The surface covered by the binder was made up of a loop near the target's N terminus, neighbouring stretches of helix and the short C-terminal tail. The target was a LuxR-family regulatory protein from Sphingomonadaceae, possibly a single domain of it, and the binder was an antibody Fv. All structures and outcomes here were model predictions, and experiments might show different effects on binding.

Target sequence: MDDPSHDPINQLTPRELETLRAIALGLSAKEVAKLLNIAPRTVERHIDHIRLKTRTRNRSHMVAFAIANGLV

Starting heavy (VH) and light (VL) sequences: VH: QVQLQQPGSELVRPGASVKLSCKASGYTLTRGFIHWVKQRPGQGLEWIGNIIALFDETNYNEKFKRKATLTVDTSSNTAYMELSSLTSEDSAVYFCTVNNLFYWGQGTSVTVSS VL: DVVMTQTPLSLPVSLGDQASISCRSSQSLLYNGVMAPLHWYLQKPGQSPKLLIYKVSNRASGVPDRFSGSGSGTDFTLKISRVEAEDLGVYFCSQLFRKTATFGGGTKLEIK

Backbone model:
Amino acid sequence: MDDPSHDPINQLTPRELETLRAIALGLSAKEVAKLLNIAPRTVERHIDHIRLKTRTRNRSHMVAFAIANGLV
Amino acid sequence: QVQLQQPGSELVRPGASVKLSCKASGYTLTRGFIHWVKQRPGQGLEWIGNIIALFDETNYNEKFKRKATLTVDTSSNTAYMELSSLTSEDSAVYFCTVNNLFYWGQGTSVTVSS
Amino acid sequence: DVVMTQTPLSLPVSLGDQASISCRSSQSLLYNGVMAPLHWYLQKPGQSPKLLIYKVSNRASGVPDRFSGSGSGTDFTLKISRVEAEDLGVYFCSQLFRKTATFGGGTKLEIK
């Protein structure tokens, strides 16, 4: 599951994928929380997990990752 | 271990439709793209389209938009491709593939014959 | 759409020869610091493509170290250091970028 030989997108949970797609569409963490009807703290946790799983350094890198992998 | 099960062959008549299945084990089809690929005898690989069930989204090669319809049944973990209005040009092997094209089914050989 | 141009179309070899196969993409596969996956496959007659190299240079599980991949940007190469009989077949590259996938036209590796 942590092996980079597998697609990192397939290691993301459904909520992590929804979160990443929303961020790549330009939503702030607060906007994502409202969209998904979850607490802002939960969105922050998803973002942390996404960054670890995709090995992305910052928001811009996360967005590029999402675009390149067809999430937007 | 990821496996994609496809029927070996389908014999169909011109003008009919066929629905090809791709049953996954060791891989959950909900949150990833499932791709379908056509290969005519002695020819290369041609991308038909993909589907991701989590977002209820399909993407098609323009050539196949009026030929193929992609669906996923998440409860049976099975992807489907329906090919309509079959002609001899549709005689080919059709593969499903997942996980960024890592894992491939063995393909279904579709023969369109009168 | 990204077009993958693969050369040569046919590569006759003797067993033990080195083989080199090229794929060129119509646009860079590096997007804002993210590399779109470029993969190499071997397809034997009557079989599905089998993954050999993923993300340019990583060997898939069980693939011998005589297979290596390299390249960047638009130019990518698969090398086989010493061809064995089991290596014969058709080699394809693929790329997956944004919402679509495209394939090279294939290279048939065959005995002289």

Numbering ran sequentially along each chain, without an antibody numbering scheme. Binder residues are labelled heavy or light. Each step was made on, and compared with, the parent sequence, meaning the best design up to that point.

## Step 1: light V34M

With light V34M, in CDR-L1, the design was expected to be a weaker binder. Valine had rested against target Ala64, Phe65 and Ala68, whereas methionine reached only the first two. A compact, branched side chain probably fitted this helical patch better than a long, flexible one. Valine was retained.

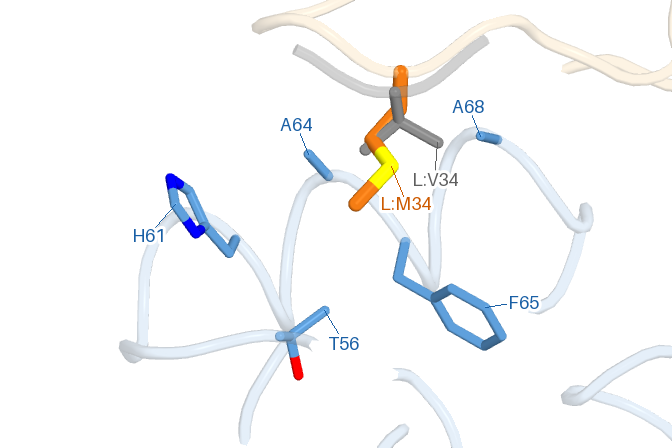
Light V34M beside target Ala64, Phe65 and Ala68, with the old side chain gray, the new one orange and target residues blue. Throughout, dashed lines are the polar contacts of just the one model drawn; only those that persist from model to model count as bonds in the text.

## Step 2: heavy F33N

Heavy F33N, in CDR-H1, was also expected to give a weaker binder. The phenylalanine ring had covered target Gly70, which asparagine only grazed. Glycine leaves its backbone exposed, and a broad ring may be well suited to lying against it. A new hydrogen bond from heavy Arg31 to the backbone of target Asn10 apparently did not compensate, and the mutation was dropped.

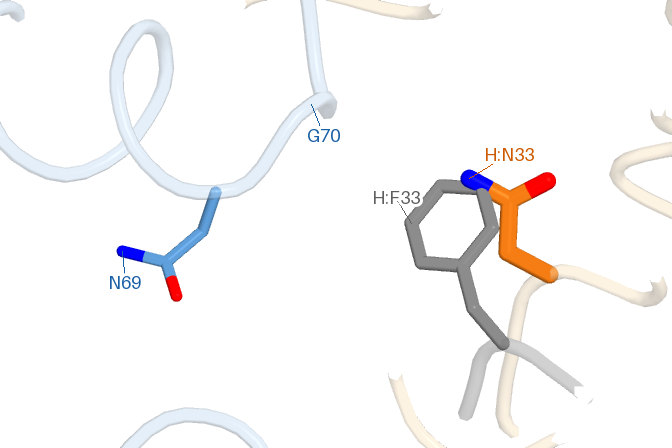
Heavy F33N with target Asn69 and Gly70.

## Step 3: light Y54T

The framework mutation light Y54T was expected to make a much weaker binder. Tyrosine had only brushed target Asp3 and Pro4, yet with threonine the complex could not be modelled with confidence. Such faint contacts did not account for so large an effect. The parent sequence stood.

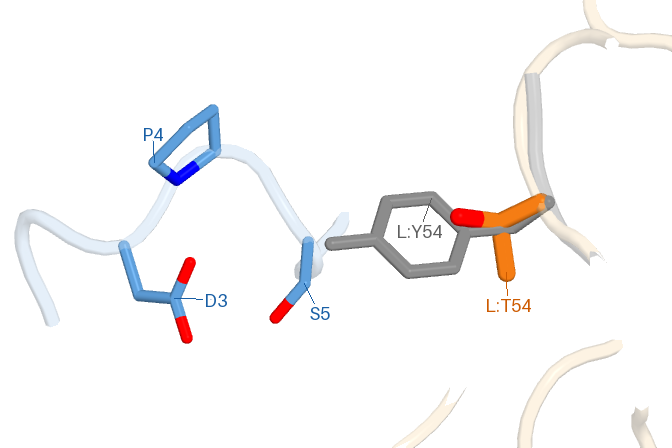
Light Y54T laid onto the parent's pose, with target Asp3, Pro4 and Ser5.

## Step 4: heavy Y27Q

Heavy Y27Q, in CDR-H1, was expected to leave binding about the same. Tyrosine had leaned on target Asn10, while glutamine made no consistent contact. However, heavy Arg31 gained a hydrogen bond to that asparagine's backbone and heavy Asn99 packed against it, which may have offset the loss. The mutation was not adopted at this step.

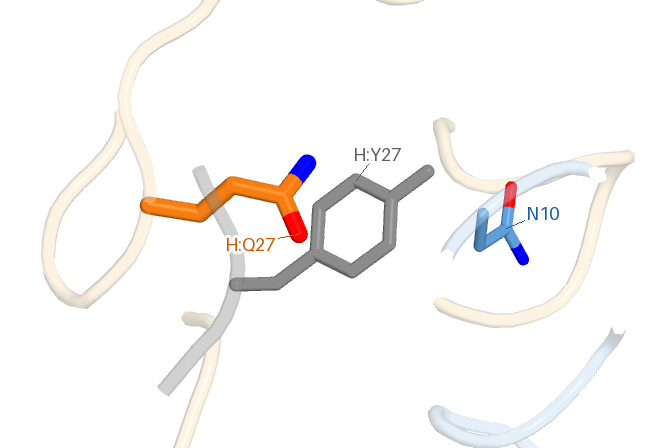
Heavy Y27Q next to target Asn10.

## Step 5: heavy G32N and light R98S

Combining heavy G32N in CDR-H1 with light R98S in CDR-L3 gave a design expected to be a weaker binder. Heavy position 32 scarcely met target Asn10 in either form. Light Arg98 had packed against target Ile67 and formed backbone-to-backbone hydrogen bonds with Ala68 and Gly70. Serine bonded instead to the backbones of target Ile67 and Val72, and light Lys99 gained contact with target Leu71. The rearrangement may have been costly, but the two mutations' effects could not be separated. Neither was kept.

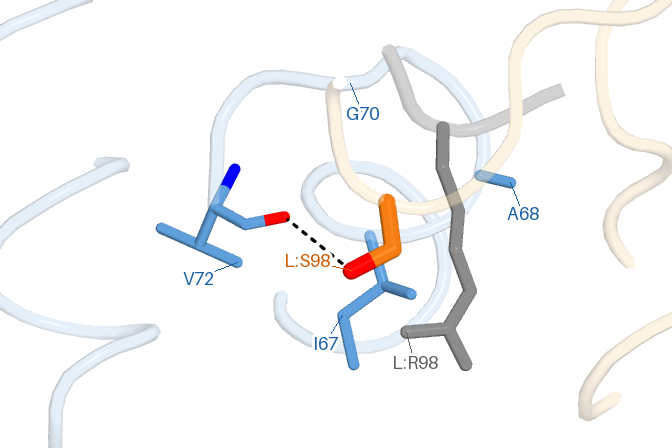
Light R98S with target Ile67, Ala68, Gly70 and Val72.

## Step 6: light Y54D

A much weaker binder was expected from light Y54D. As with threonine, tyrosine's faint contact with target Asp3 and Pro4 gave way to a complex with no reliable pose. Aspartate might be repelled by the acidic N terminus, but that would not explain the result with neutral threonine. Loss of the aromatic ring, which perhaps shaped this edge of the binding site, fitted both cases. Tyrosine stayed.

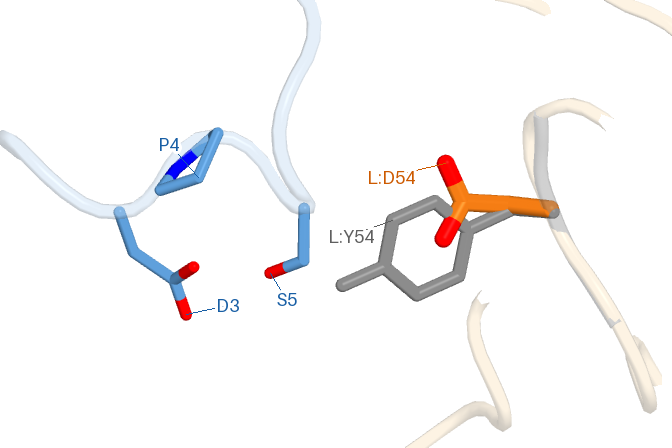
Light Y54D laid onto the parent's pose, with target Asp3, Pro4 and Ser5.

## Step 7: heavy L54I

The heavy L54I variant, altered in CDR-H2, was expected to be an equally strong binder, more or less. Leucine and isoleucine both sat against target Pro14 and Leu17, suggesting that this nonpolar patch tolerated either branching pattern. The parent sequence was unchanged.

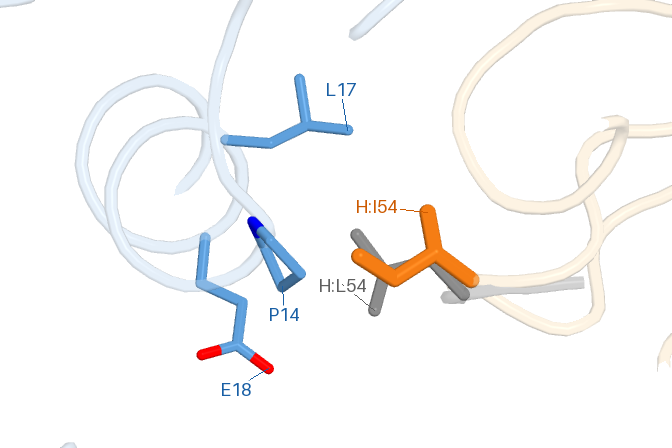
Heavy L54I with target Pro14, Leu17 and Glu18.

## Step 8: light F97Y

Light F97Y, in CDR-L3, was expected to produce a weaker binder. Phenylalanine had packed against target Ala68, but tyrosine only skimmed Ile67 and Ala68. The added hydroxyl, which needs room and a polar partner, may have kept the ring from settling on the alanine. Phenylalanine was retained.

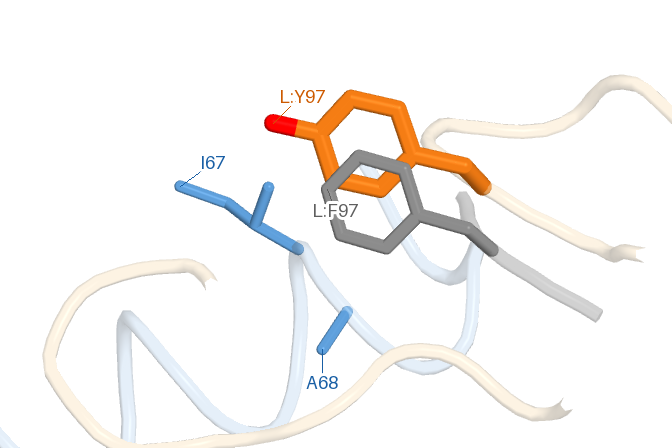
Light F97Y beside target Ile67 and Ala68.

## Step 9: heavy F55E and F102T

Together, heavy F55E in CDR-H2 and heavy F102T in CDR-H3 were expected to yield a weaker binder. Heavy Phe55 had spanned target Leu17, Glu18 and Arg21. Glutamate kept only Arg21, with which it formed a salt bridge, and neighbouring heavy Leu54 lost its hold on target Leu17. Heavy Thr102 reached target Pro4, where phenylalanine had made no lasting contact, and a few other contacts appeared. Reduced coverage of Leu17 was a plausible cause, although neither mutation was tested alone. Both were discarded.

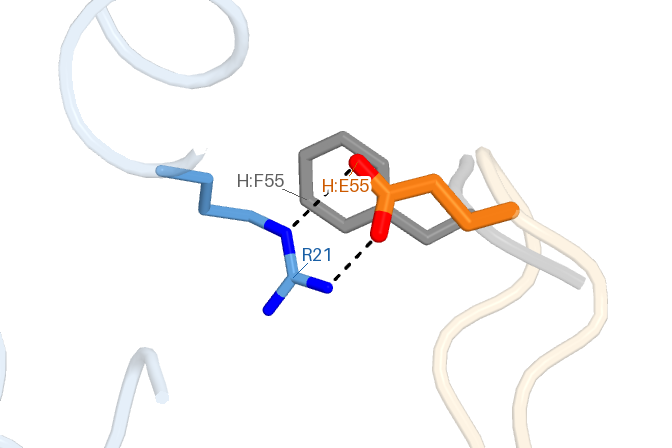
Heavy F55E near target Arg21, with the old binder laid onto the new pose.

## Step 10: light R98I

On introducing light R98I, the design was expected to be a weaker binder. Isoleucine made only glancing contact with target Ile67 and Val72, and the backbone hydrogen bonds to Ala68 and Gly70 disappeared. Although those bonds did not involve arginine's side chain, that side chain may have positioned the loop to make them. Arginine stayed.

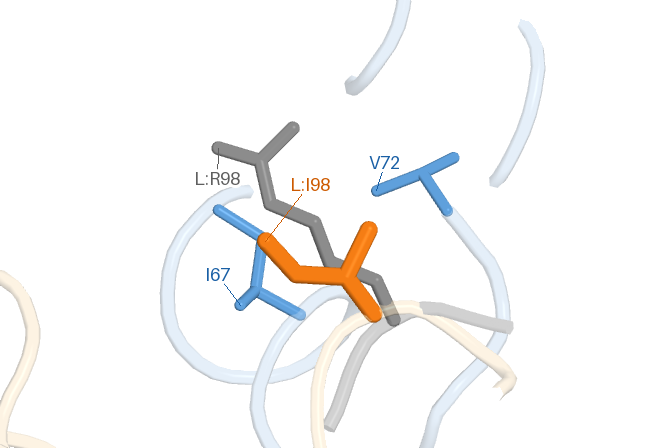
Light R98I with target Ile67 and Val72, the old binder laid onto the new pose.

## Step 11: heavy L54H and F102I

The design carrying heavy L54H and heavy F102I was expected to be a stronger binder. Histidine preserved leucine's packing on target Pro14 and Leu17 and added both packing and a hydrogen bond with Glu18. A ring with polar nitrogens seemed suited to this boundary between nonpolar and acidic surface.

Heavy Ile102 met target Ser5, whereas phenylalanine had lacked a steady partner. Further hydrogen bonds joined heavy Tyr27 to target Asp7, the heavy Thr28 backbone to target Asn10, and heavy Asn99 to the backbone of target Ser5. Neither mutation could be credited alone, and both entered the parent sequence.

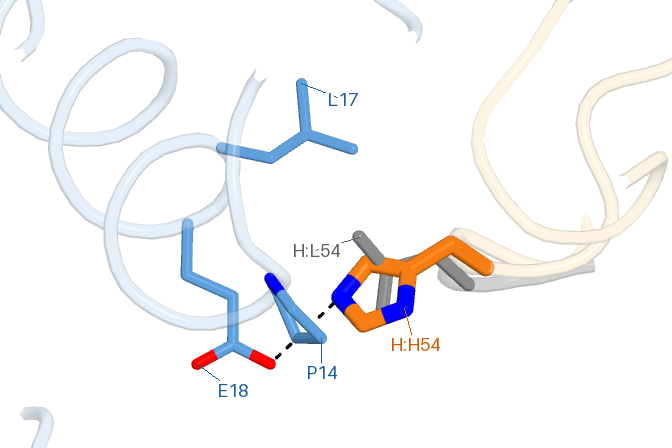
Heavy L54H with target Pro14, Leu17 and Glu18.

## Step 12: light R98L

Light R98L was expected to result in a much weaker binder. Leucine hardly reached target Ile67 and lacked the backbone bonds to Ala68 and Gly70, as serine and isoleucine had. Light Lys99 came close to the like-charged target Arg21. Heavy Asn99 and light Lys55 also lost hydrogen bonds to the backbone of the target's N-terminal loop, suggesting that arginine helped seat the wider interface. The mutation was rejected.

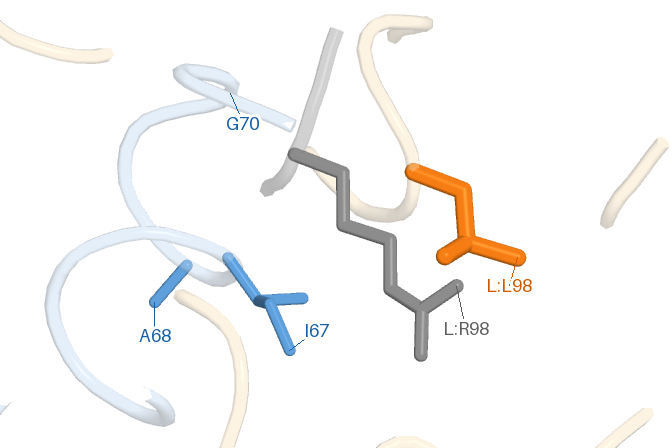
Light R98L with target Ile67, Ala68 and Gly70.

## Step 13: heavy Y27Q

Heavy Y27Q, repeated on the updated parent sequence, was expected to give a stronger binder. Tyrosine had hydrogen-bonded to target Asp7 and packed against Asn10, while glutamine merely brushed Asn10. Heavy Thr28 and Asn99 each lost a hydrogen bond, and light Tyr54 lost contact with target Ser5. These losses offered no explanation for the gain. The contrast with step 4 suggested that the effect depended on the surrounding sequence. Glutamine was carried forward.

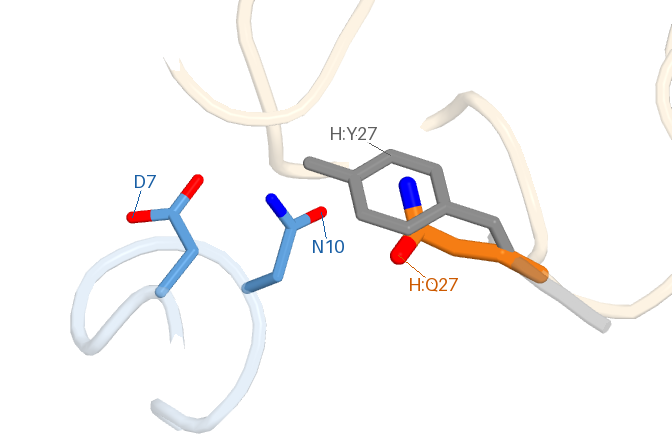
Heavy Y27Q with target Asp7 and Asn10.

## Step 14: light L96R

With light L96R, in CDR-L3, a stronger binder was expected. Leucine had made no sustained target contact, but arginine donated a hydrogen bond to the backbone of target Asn69. Heavy Asn100 also bonded to that residue, and heavy Gln27 settled against target Asn10. Arginine's reach and positive charge probably suited the end of this helix, where backbone carbonyls tend to be exposed. The mutation joined the parent sequence.

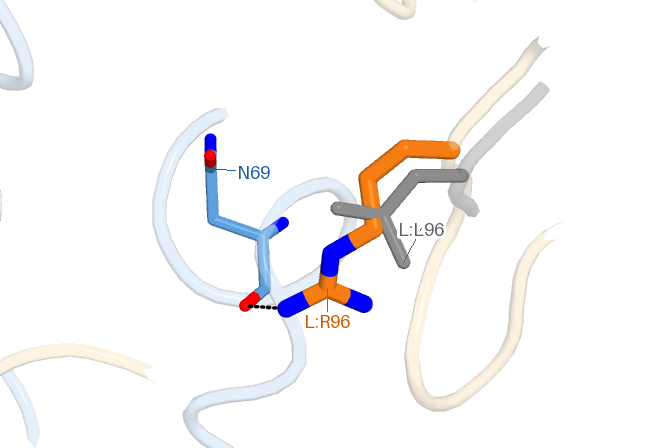
Light L96R with target Asn69.

## Step 15: heavy Q27L and F55D

Pairing heavy Q27L with heavy F55D was expected to make a much weaker binder. Leucine only grazed target Asn10, on which glutamine had rested. Aspartate traded the ring's packing on target Leu17 and Arg21 for a salt bridge to Arg21. Heavy Asn99 gained a bond to target Asn10, but heavy Arg31, heavy Phe33 and light Gly33 lost contacts with target Leu17, Gly70 and His61, respectively. Light Lys99 again approached target Arg21. As in step 9, a salt bridge seemed a poor substitute for the ring, though the accompanying mutation left this uncertain. Neither was kept.

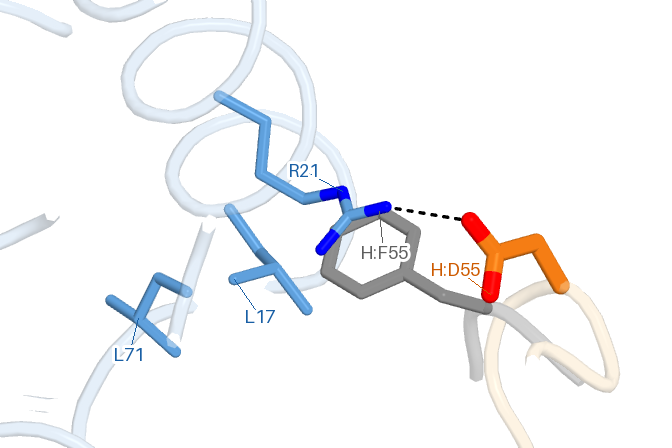
Heavy F55D with target Leu17, Arg21 and Leu71.

## Step 16: heavy F55R

Heavy F55R on its own was expected to give a much weaker binder. The pose shifted, and arginine left target Leu17 and Arg21 to make marginal contact with Leu35 and Leu36. Heavy Gln27, Arg31 and Phe33 lost packing, despite some gains elsewhere. Repulsion from target Arg21 may have contributed, but designs with either charge here had fared worse, pointing to the loss of nonpolar coverage as the shared cause. Phenylalanine remained.

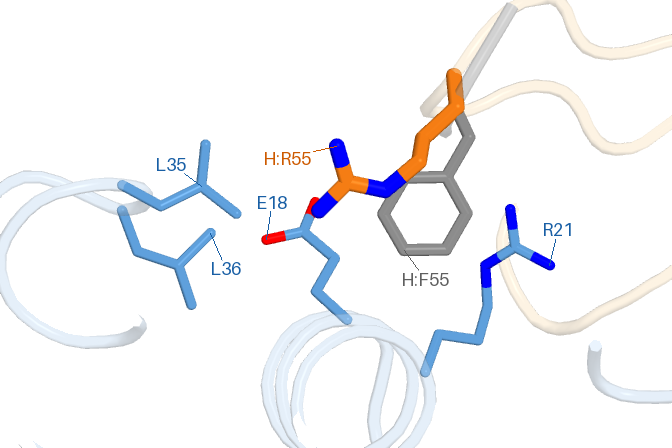
Heavy F55R with target Glu18, Arg21, Leu35 and Leu36, the old binder laid onto the new pose.

## Step 17: heavy R31I

The heavy R31I variant, altered in CDR-H1, was expected to be neither a stronger nor a weaker binder. Arginine had hydrogen-bonded to the backbones of target Asn10 and Leu12 and packed against Pro14 and Leu17. Isoleucine gave up the bonds, kept the packing and added target Ile9, so extra nonpolar contact may have balanced the polar loss. The mutation was not adopted.

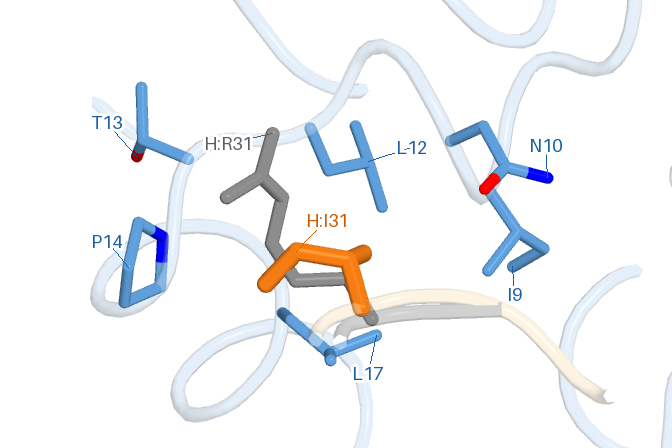
Heavy R31I with target Ile9, Asn10, Leu12, Pro14 and Leu17.

## Final design and target preferences

The best design was the one reached in step 14, carrying heavy Y27Q, L54H and F102I and light L96R. It was expected to be a much stronger binder than the starting design, and its interface was modelled with confidence.

Final sequences: VH: QVQLQQPGSELVRPGASVKLSCKASGQTLTRGFIHWVKQRPGQGLEWIGNIIAHFDETNYNEKFKRKATLTVDTSSNTAYMELSSLTSEDSAVYFCTVNNLIYWGQGTSVTVSS VL: DVVMTQTPLSLPVSLGDQASISCRSSQSLLYNGVMAPLHWYLQKPGQSPKLLIYKVSNRASGVPDRFSGSGSGTDFTLKISRVEAEDLGVYFCSQRFRKTATFGGGTKLEIK

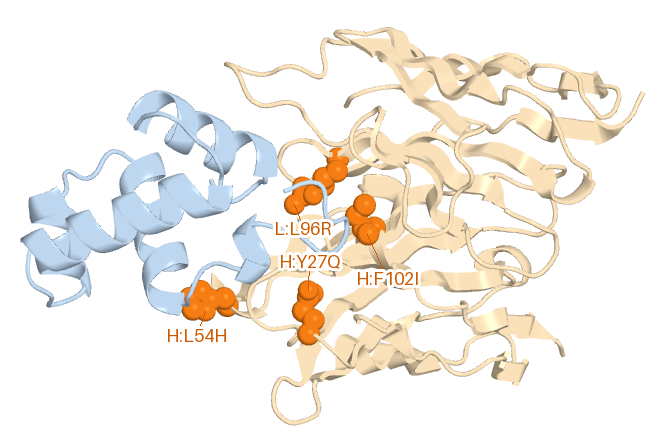
The whole final complex, with the target pale blue, the binder pale orange and side chains that differ from the start as orange spheres.

On the target helix bearing Pro14, Leu17, Glu18 and Arg21, the predictions favored nonpolar coverage with a polar edge. This meant an aromatic ring at heavy 55, arginine or isoleucine at heavy 31, and a histidine able to bond to Glu18 at heavy 54.

Along target Ala64 to Val72, they favored compact valine at light 34, phenylalanines at light 97 and heavy 33, and arginines at light 96 and 98. The first arginine reached the backbone of target Asn69, and the second appeared to support backbone pairing with Ala68 and Gly70.

Near the target's N terminus, they favored tyrosine at light 54, which in the final model lay against Asp2, Asp3 and Pro4. Isoleucine at heavy 102 was favored only as tested alongside heavy His54, and glutamine at heavy 27 only once both were present.

The predictions argued against charged residues at heavy 55, small polar residues at light 54 or heavy 33, aliphatic replacements at light 98, methionine at light 34 and an added hydroxyl at light 97.